# Side-chain substitutions in a nanobody against flagellar FliJ

A tryptophan, with its broad indole ring, sat among the helices of our site on the flagellar FliJ protein from Clonostachys. We followed a nanobody directed at this site through a series of candidates, each compared with the parent sequence, meaning the best design up to that point. Every structure and every effect on binding described here was computed rather than measured.

The target sequence was: MDGINELVLRMKRIKDQQETLRSVRNGLRERRDQKYRQMEAAETAFTRVWRGQYTEAQRDSEEGREFKSAAVKSYMDVWEEIKKFDRQIAQLDEQISDEEAKQRDAQLALWDEHDQKRL

The starting nanobody was: QVQLVESGGGMVQPGGSLRLSCAASGFTLTHGAMHWVRRAPGKGPEWVSTIVLVFDLKYYADSVKGRFTISRDNAKNTLYLQMNSLKPEDTALYYCAKSYYFAVGDLSGYDYWGQGTQVTVSS

Residues were numbered sequentially along each chain, without an antibody numbering scheme, which made that tryptophan Trp79. In the starting model, the binder's CDR3 laid Phe102 against target Tyr75, Met76 and Trp79, and Tyr101 against target Tyr36 and Glu40. From CDR2, Val54, Phe55 and Leu57 covered a patch around target Phe46 and Val72. From CDR1, His31 and Gly32 hydrogen-bonded to target Glu43.

Candidate 1. With p.Phe55Trp in CDR2, predicted binding was reduced. The binder's phenylalanine had nestled among target Phe46, Ala71, Val72 and Tyr75, while making a backbone hydrogen bond with Lys68. The tryptophan variant could not be placed reliably, so any explanation was an inference: the larger ring may have been a poor match for this hydrophobic patch.

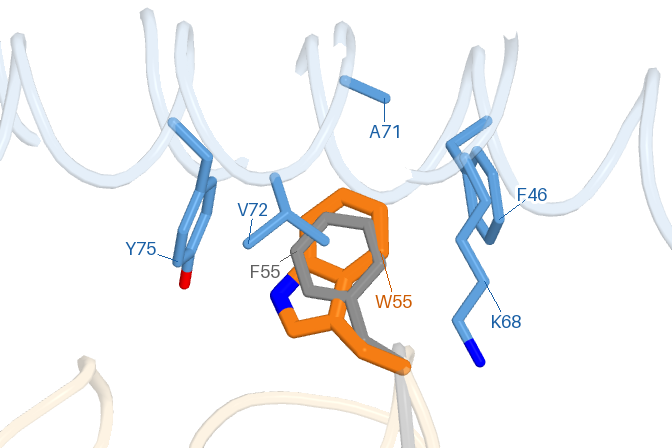
The p.Phe55Trp substitution, with the old side chain in gray, the new one in orange, and target Phe46, Lys68, Ala71, Val72 and Tyr75 in blue. Each close-up shows one of several predicted models, with close polar atoms joined by dashes; the description keeps to bonds found in a majority of the models.

Candidate 2. At the same position, p.Phe55Ile came out behind in the prediction. No dependable arrangement replaced the phenylalanine's contacts. Isoleucine kept the hydrophobic character but was branched and shorter, which suggested that the patch between target Phe46 and Tyr75 cared about shape as well.

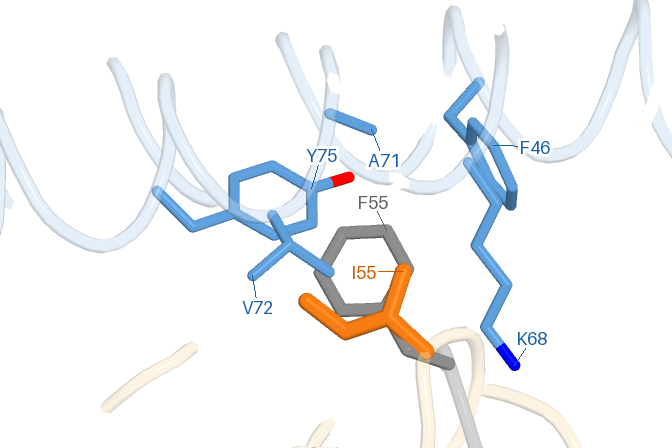
The p.Phe55Ile substitution beside target Phe46, Ala71, Val72 and Tyr75.

Candidate 3. In CDR3, p.Tyr101Asp was predicted to impair binding. The tyrosine had rested against target Tyr36 and Glu40, whereas the position of the aspartate variant was uncertain. Removing a broad ring and bringing a negative charge near a glutamate could both have contributed.

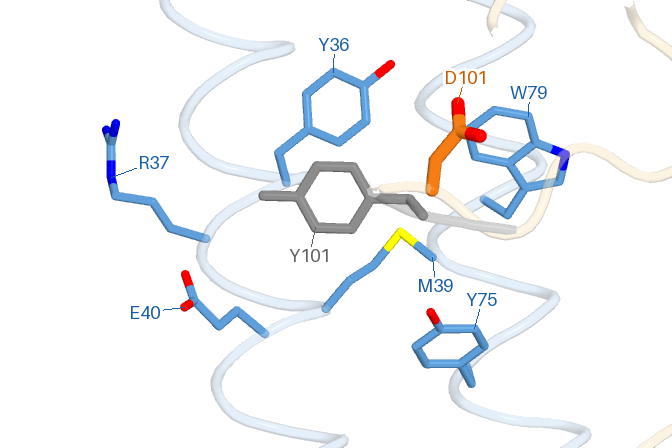
The p.Tyr101Asp variant laid onto the earlier design's pose, near target Tyr36, Met39, Glu40 and Trp79.

Candidate 4. For p.Tyr101Leu, predicted binding was weaker. Leucine brought no charge toward target Glu40, yet this variant also lacked a trustworthy bound structure. Repulsion therefore could not explain both results, and the loss of the tyrosine ring beside target Tyr36 was the likelier common cause.

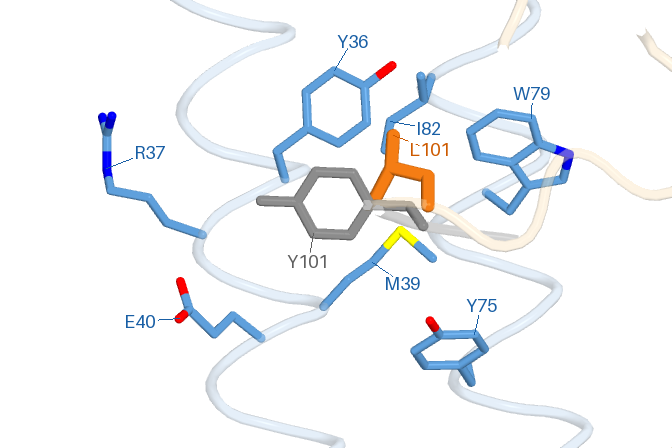
The p.Tyr101Leu variant superimposed on the earlier design's pose, with target Tyr36, Glu40, Trp79 and Ile82.

Candidate 5. In CDR1, p.Gly32Leu reduced predicted binding. The glycine had made a backbone hydrogen bond with target Glu43, and with leucine the model settled on no clear placement. Having no side chain, glycine may have allowed a close approach or a loop shape that leucine could not.

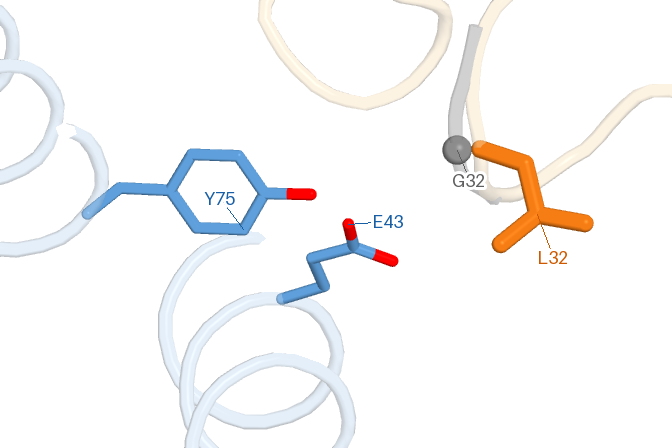
The p.Gly32Leu substitution near target Glu43 and Tyr75.

Candidate 6. The CDR3 substitution p.Asp106Phe left predicted binding essentially unchanged. The aspartate had only grazed target Trp79, while the phenylalanine lay against it. An added aromatic contact was evidently no guarantee of a gain, and the starting design remained the parent sequence.

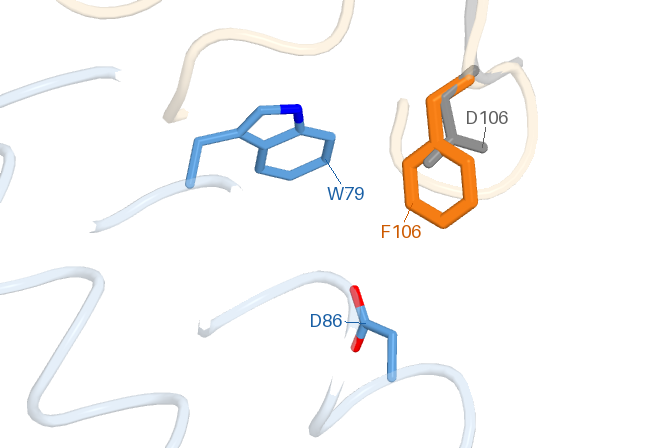
The p.Asp106Phe substitution with target Trp79 and Asp86.

Candidate 7. Further along CDR3, p.Gly109Tyr made predicted binding much stronger. The glycine had made no lasting contact, but the tyrosine pressed against target Trp79 and Asp86 and hydrogen-bonded to the aspartate. Binder Phe102 also gained a backbone hydrogen bond with target Tyr75. Tyrosine seemed to suit this mixed surface, offering a ring to the indole and a hydroxyl to the carboxylate. This candidate became the parent sequence.

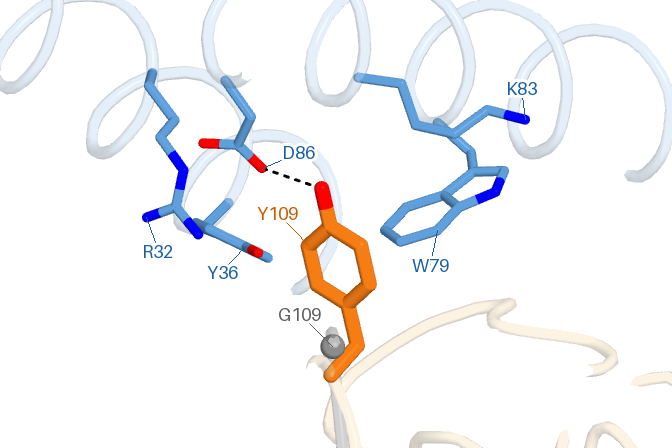
The p.Gly109Tyr substitution among target Arg32, Tyr36, Trp79, Lys83 and Asp86.

Candidate 8. With p.Tyr109Arg, the design came out far behind in the prediction. Like the tyrosine, the arginine lay against target Trp79, and it formed a salt bridge with Asp86 and a hydrogen bond with Tyr36. Meanwhile, the backbone hydrogen bond between binder Phe102 and target Tyr75 disappeared. These contacts hardly explained so large a drop. Perhaps immobilizing a flexible, charged side chain and stripping away its water cost more than the salt bridge returned.

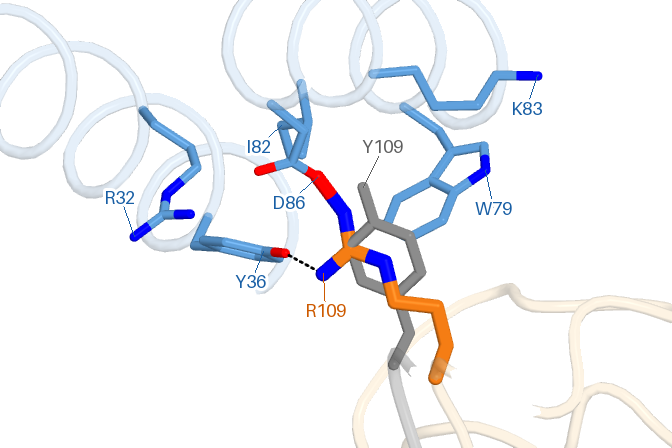
The p.Tyr109Arg substitution with target Tyr36, Trp79, Lys83 and Asp86.

Candidate 9. Back in CDR2, p.Val54Ala was predicted to improve binding. The valine had touched target Glu43 and Phe46, and the alanine kept only Glu43. Binder His31 moved its hydrogen bond from target Glu43 to Thr44 and came to rest against Glu40. The backbone hydrogen bond from binder Gly32 to target Glu43, seen at the start, was regained, while that from binder Phe102 to target Tyr75 was lost. The smaller side chain may have let the neighbouring CDR1 settle more comfortably. Ala54 joined Tyr109 in the parent sequence.

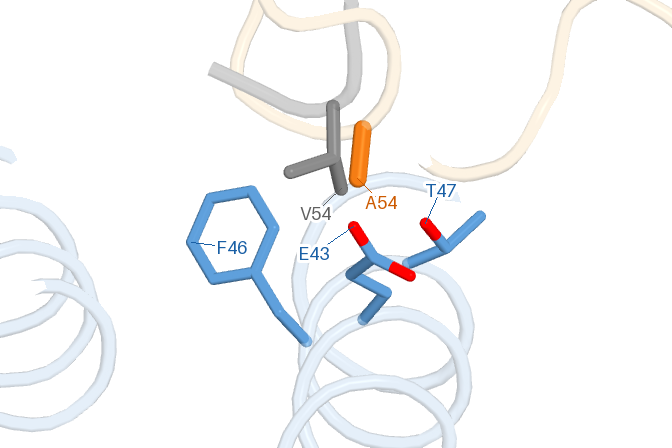
The p.Val54Ala substitution beside target Glu43, Phe46 and Thr47.

Candidate 10. Predicted binding was reduced by p.Tyr59Ala, also in CDR2. The tyrosine had merely brushed target Met76, and the alanine made no consistent contact. Farther away, binder Tyr100 lost its contact with target Tyr36, as did binder Tyr101 with target Ile82. Tyr59 may thus have helped position CDR3 despite touching so little of the target itself.

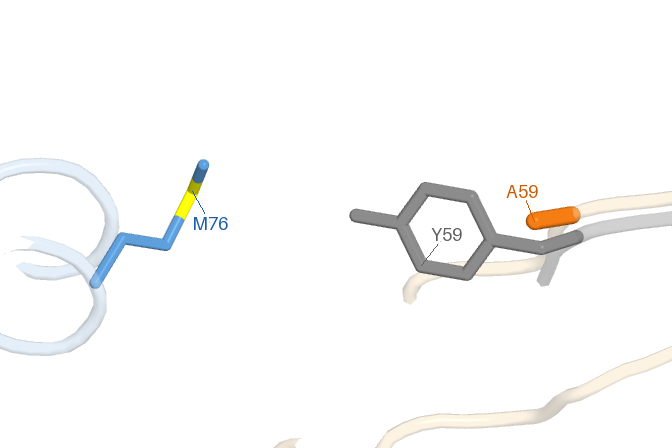
The p.Tyr59Ala substitution near target Met76.

Candidate 11. With p.Phe55Leu in CDR2, predicted binding was much weaker. In the parent sequence, the phenylalanine still sat among target Phe46, Ala71, Val72 and Tyr75, but the leucine variant yielded no reliable complex. Although similarly hydrophobic, leucine presumably could not reproduce the flat face of the ring.

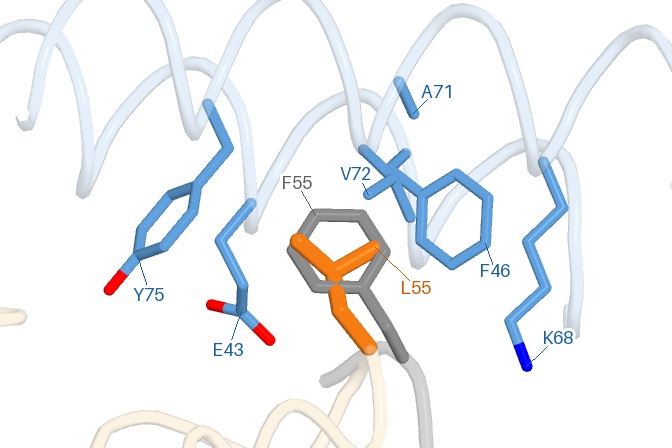
The p.Phe55Leu substitution among target Phe46, Lys68, Ala71, Val72 and Tyr75.

Candidate 12. The substitution p.Phe55Val was predicted to impair binding severely. The variant's placement was too uncertain to assign contacts, though valine was probably too short to span the patch from target Phe46 to Val72. With larger and smaller replacements both falling behind, a close match to phenylalanine's size and shape was the simplest reading.

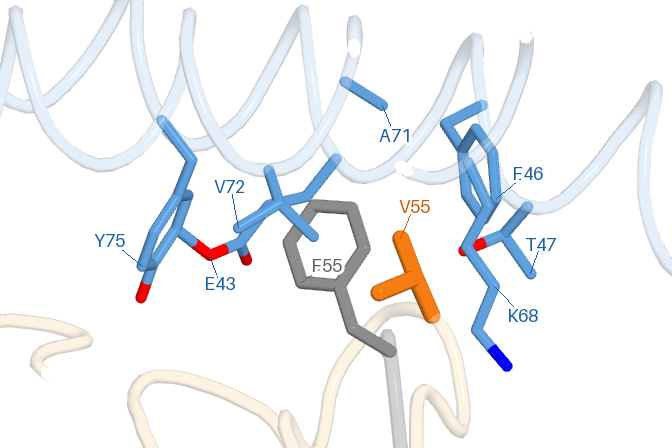
The p.Phe55Val substitution with target Phe46, Thr47, Ala71, Val72 and Tyr75.

Candidate 13. In CDR1, p.His31Leu came out behind in the prediction. The histidine had lain against target Glu40 and Glu43 and hydrogen-bonded to Thr44, whereas leucine retained only the contact with Glu43. This acidic, polar stretch appeared to prefer a side chain capable of hydrogen bonding.

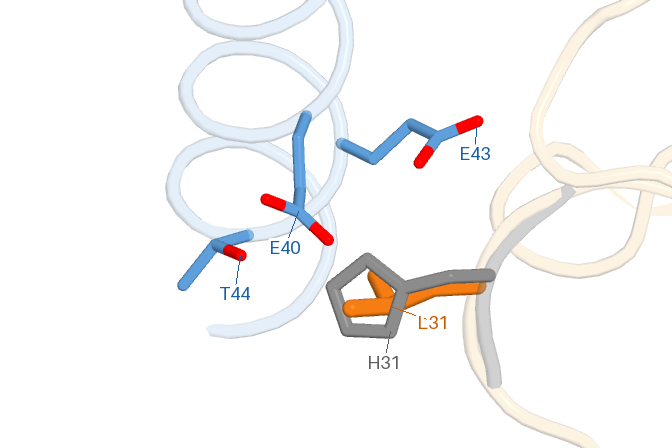
The p.His31Leu substitution beside target Glu40, Glu43 and Thr44.

Candidate 14. Applied to the parent sequence that now carried Ala54, p.Tyr109Arg gave weaker predicted binding. The tyrosine's contacts with target Trp79 and Asp86 gave way to a hydrogen bond with Tyr36, this time without a salt bridge. Binder His31, Tyr100 and Tyr101 also lost their contacts with target Glu40, Tyr36 and Trp79, respectively. Arginine had now trailed with and without the salt bridge, suggesting that tyrosine's rigid ring and hydroxyl mattered more here than a complementary charge.

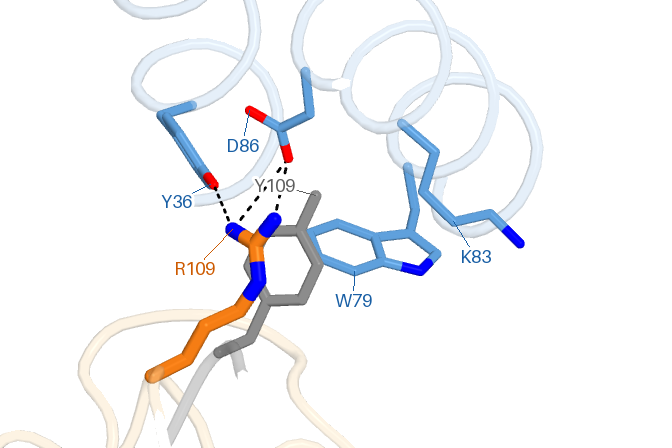
The p.Tyr109Arg substitution near target Tyr36, Trp79, Lys83 and Asp86.

Candidate 15. In CDR2, p.Ala54Arg greatly reduced predicted binding. The alanine had sat against target Glu43, and although arginine might have paired with that glutamate, no convincing bound arrangement emerged. Alanine ranked above valine and far above arginine, a pattern consistent with limited room.

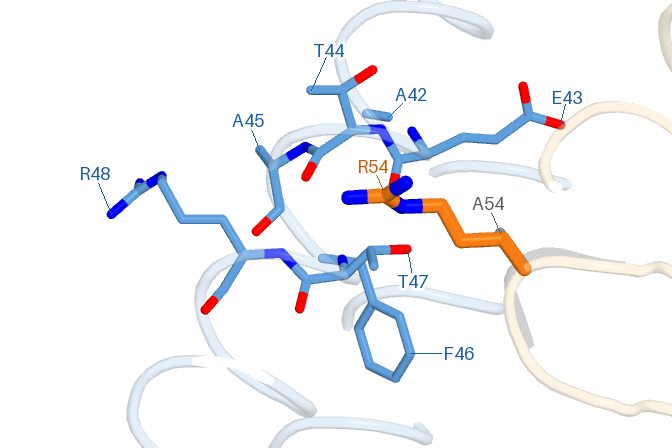
The p.Ala54Arg variant laid onto the earlier design's pose, beside target Glu43, Phe46 and Thr47.

Candidate 16. With p.Phe102Pro in CDR3, predicted binding was improved. Proline preserved the phenylalanine's contacts with target Tyr75, Met76 and Trp79, reached Met39 as well, and gained a backbone hydrogen bond with Trp79. Its ring may have held the loop in a suitable shape, with its carbonyl available to the indole NH. The substitution was carried forward.

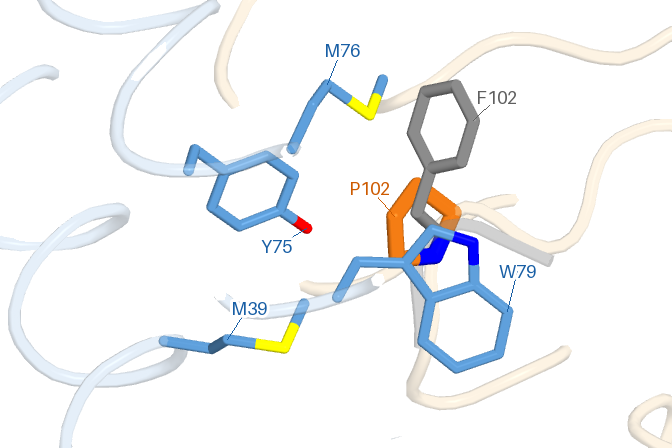
The p.Phe102Pro substitution among target Met39, Tyr75, Met76 and Trp79.

The best design overall was therefore p.Val54Ala/p.Phe102Pro/p.Gly109Tyr. It came out far ahead of the starting nanobody in the prediction, and its interface was modelled with confidence.

Its sequence was: QVQLVESGGGMVQPGGSLRLSCAASGFTLTHGAMHWVRRAPGKGPEWVSTIVLAFDLKYYADSVKGRFTISRDNAKNTLYLQMNSLKPEDTALYYCAKSYYPAVGDLSYYDYWGQGTQVTVSS

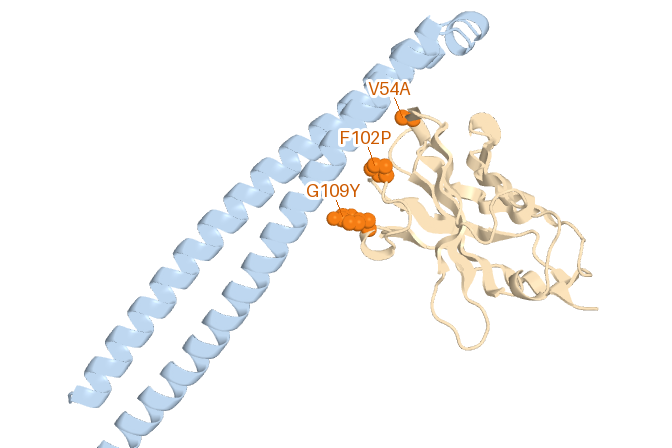
The whole final complex, with the target in pale blue, the binder in pale orange and the side chains that differ from the start as orange spheres.

So what did this target want from a binder? Around target Trp79, the predictions favored a close-fitting CDR3. The largest gain came from tyrosine at binder position 109, which met both that tryptophan and target Asp86. Proline was preferred at 102, and tyrosine at 101, where in the final model it hydrogen-bonded to target Arg32 and lay against Tyr36, Met39, Trp79 and Ile82. Binder Tyr100, Ala103, Val52 and Leu57 added contacts but were never varied.

In CDR2, the predictions favored phenylalanine at 55 for the hydrophobic patch around target Phe46 and Tyr75, a small alanine at 54, and tyrosine at 59, possibly as a support. In CDR1, they favored histidine at 31 and glycine at 32, facing the polar stretch of target Glu40, Glu43 and Thr44.

The predictions argued against bulk at binder positions 32 and 54, tryptophan or aliphatic side chains at 55, leucine at 31, and giving up the tyrosines at 59, 101 and 109. Arginine came out behind wherever it was tried, even beside an acidic target residue, so a well-fitting shape appeared to count for more on this surface than an opposite charge.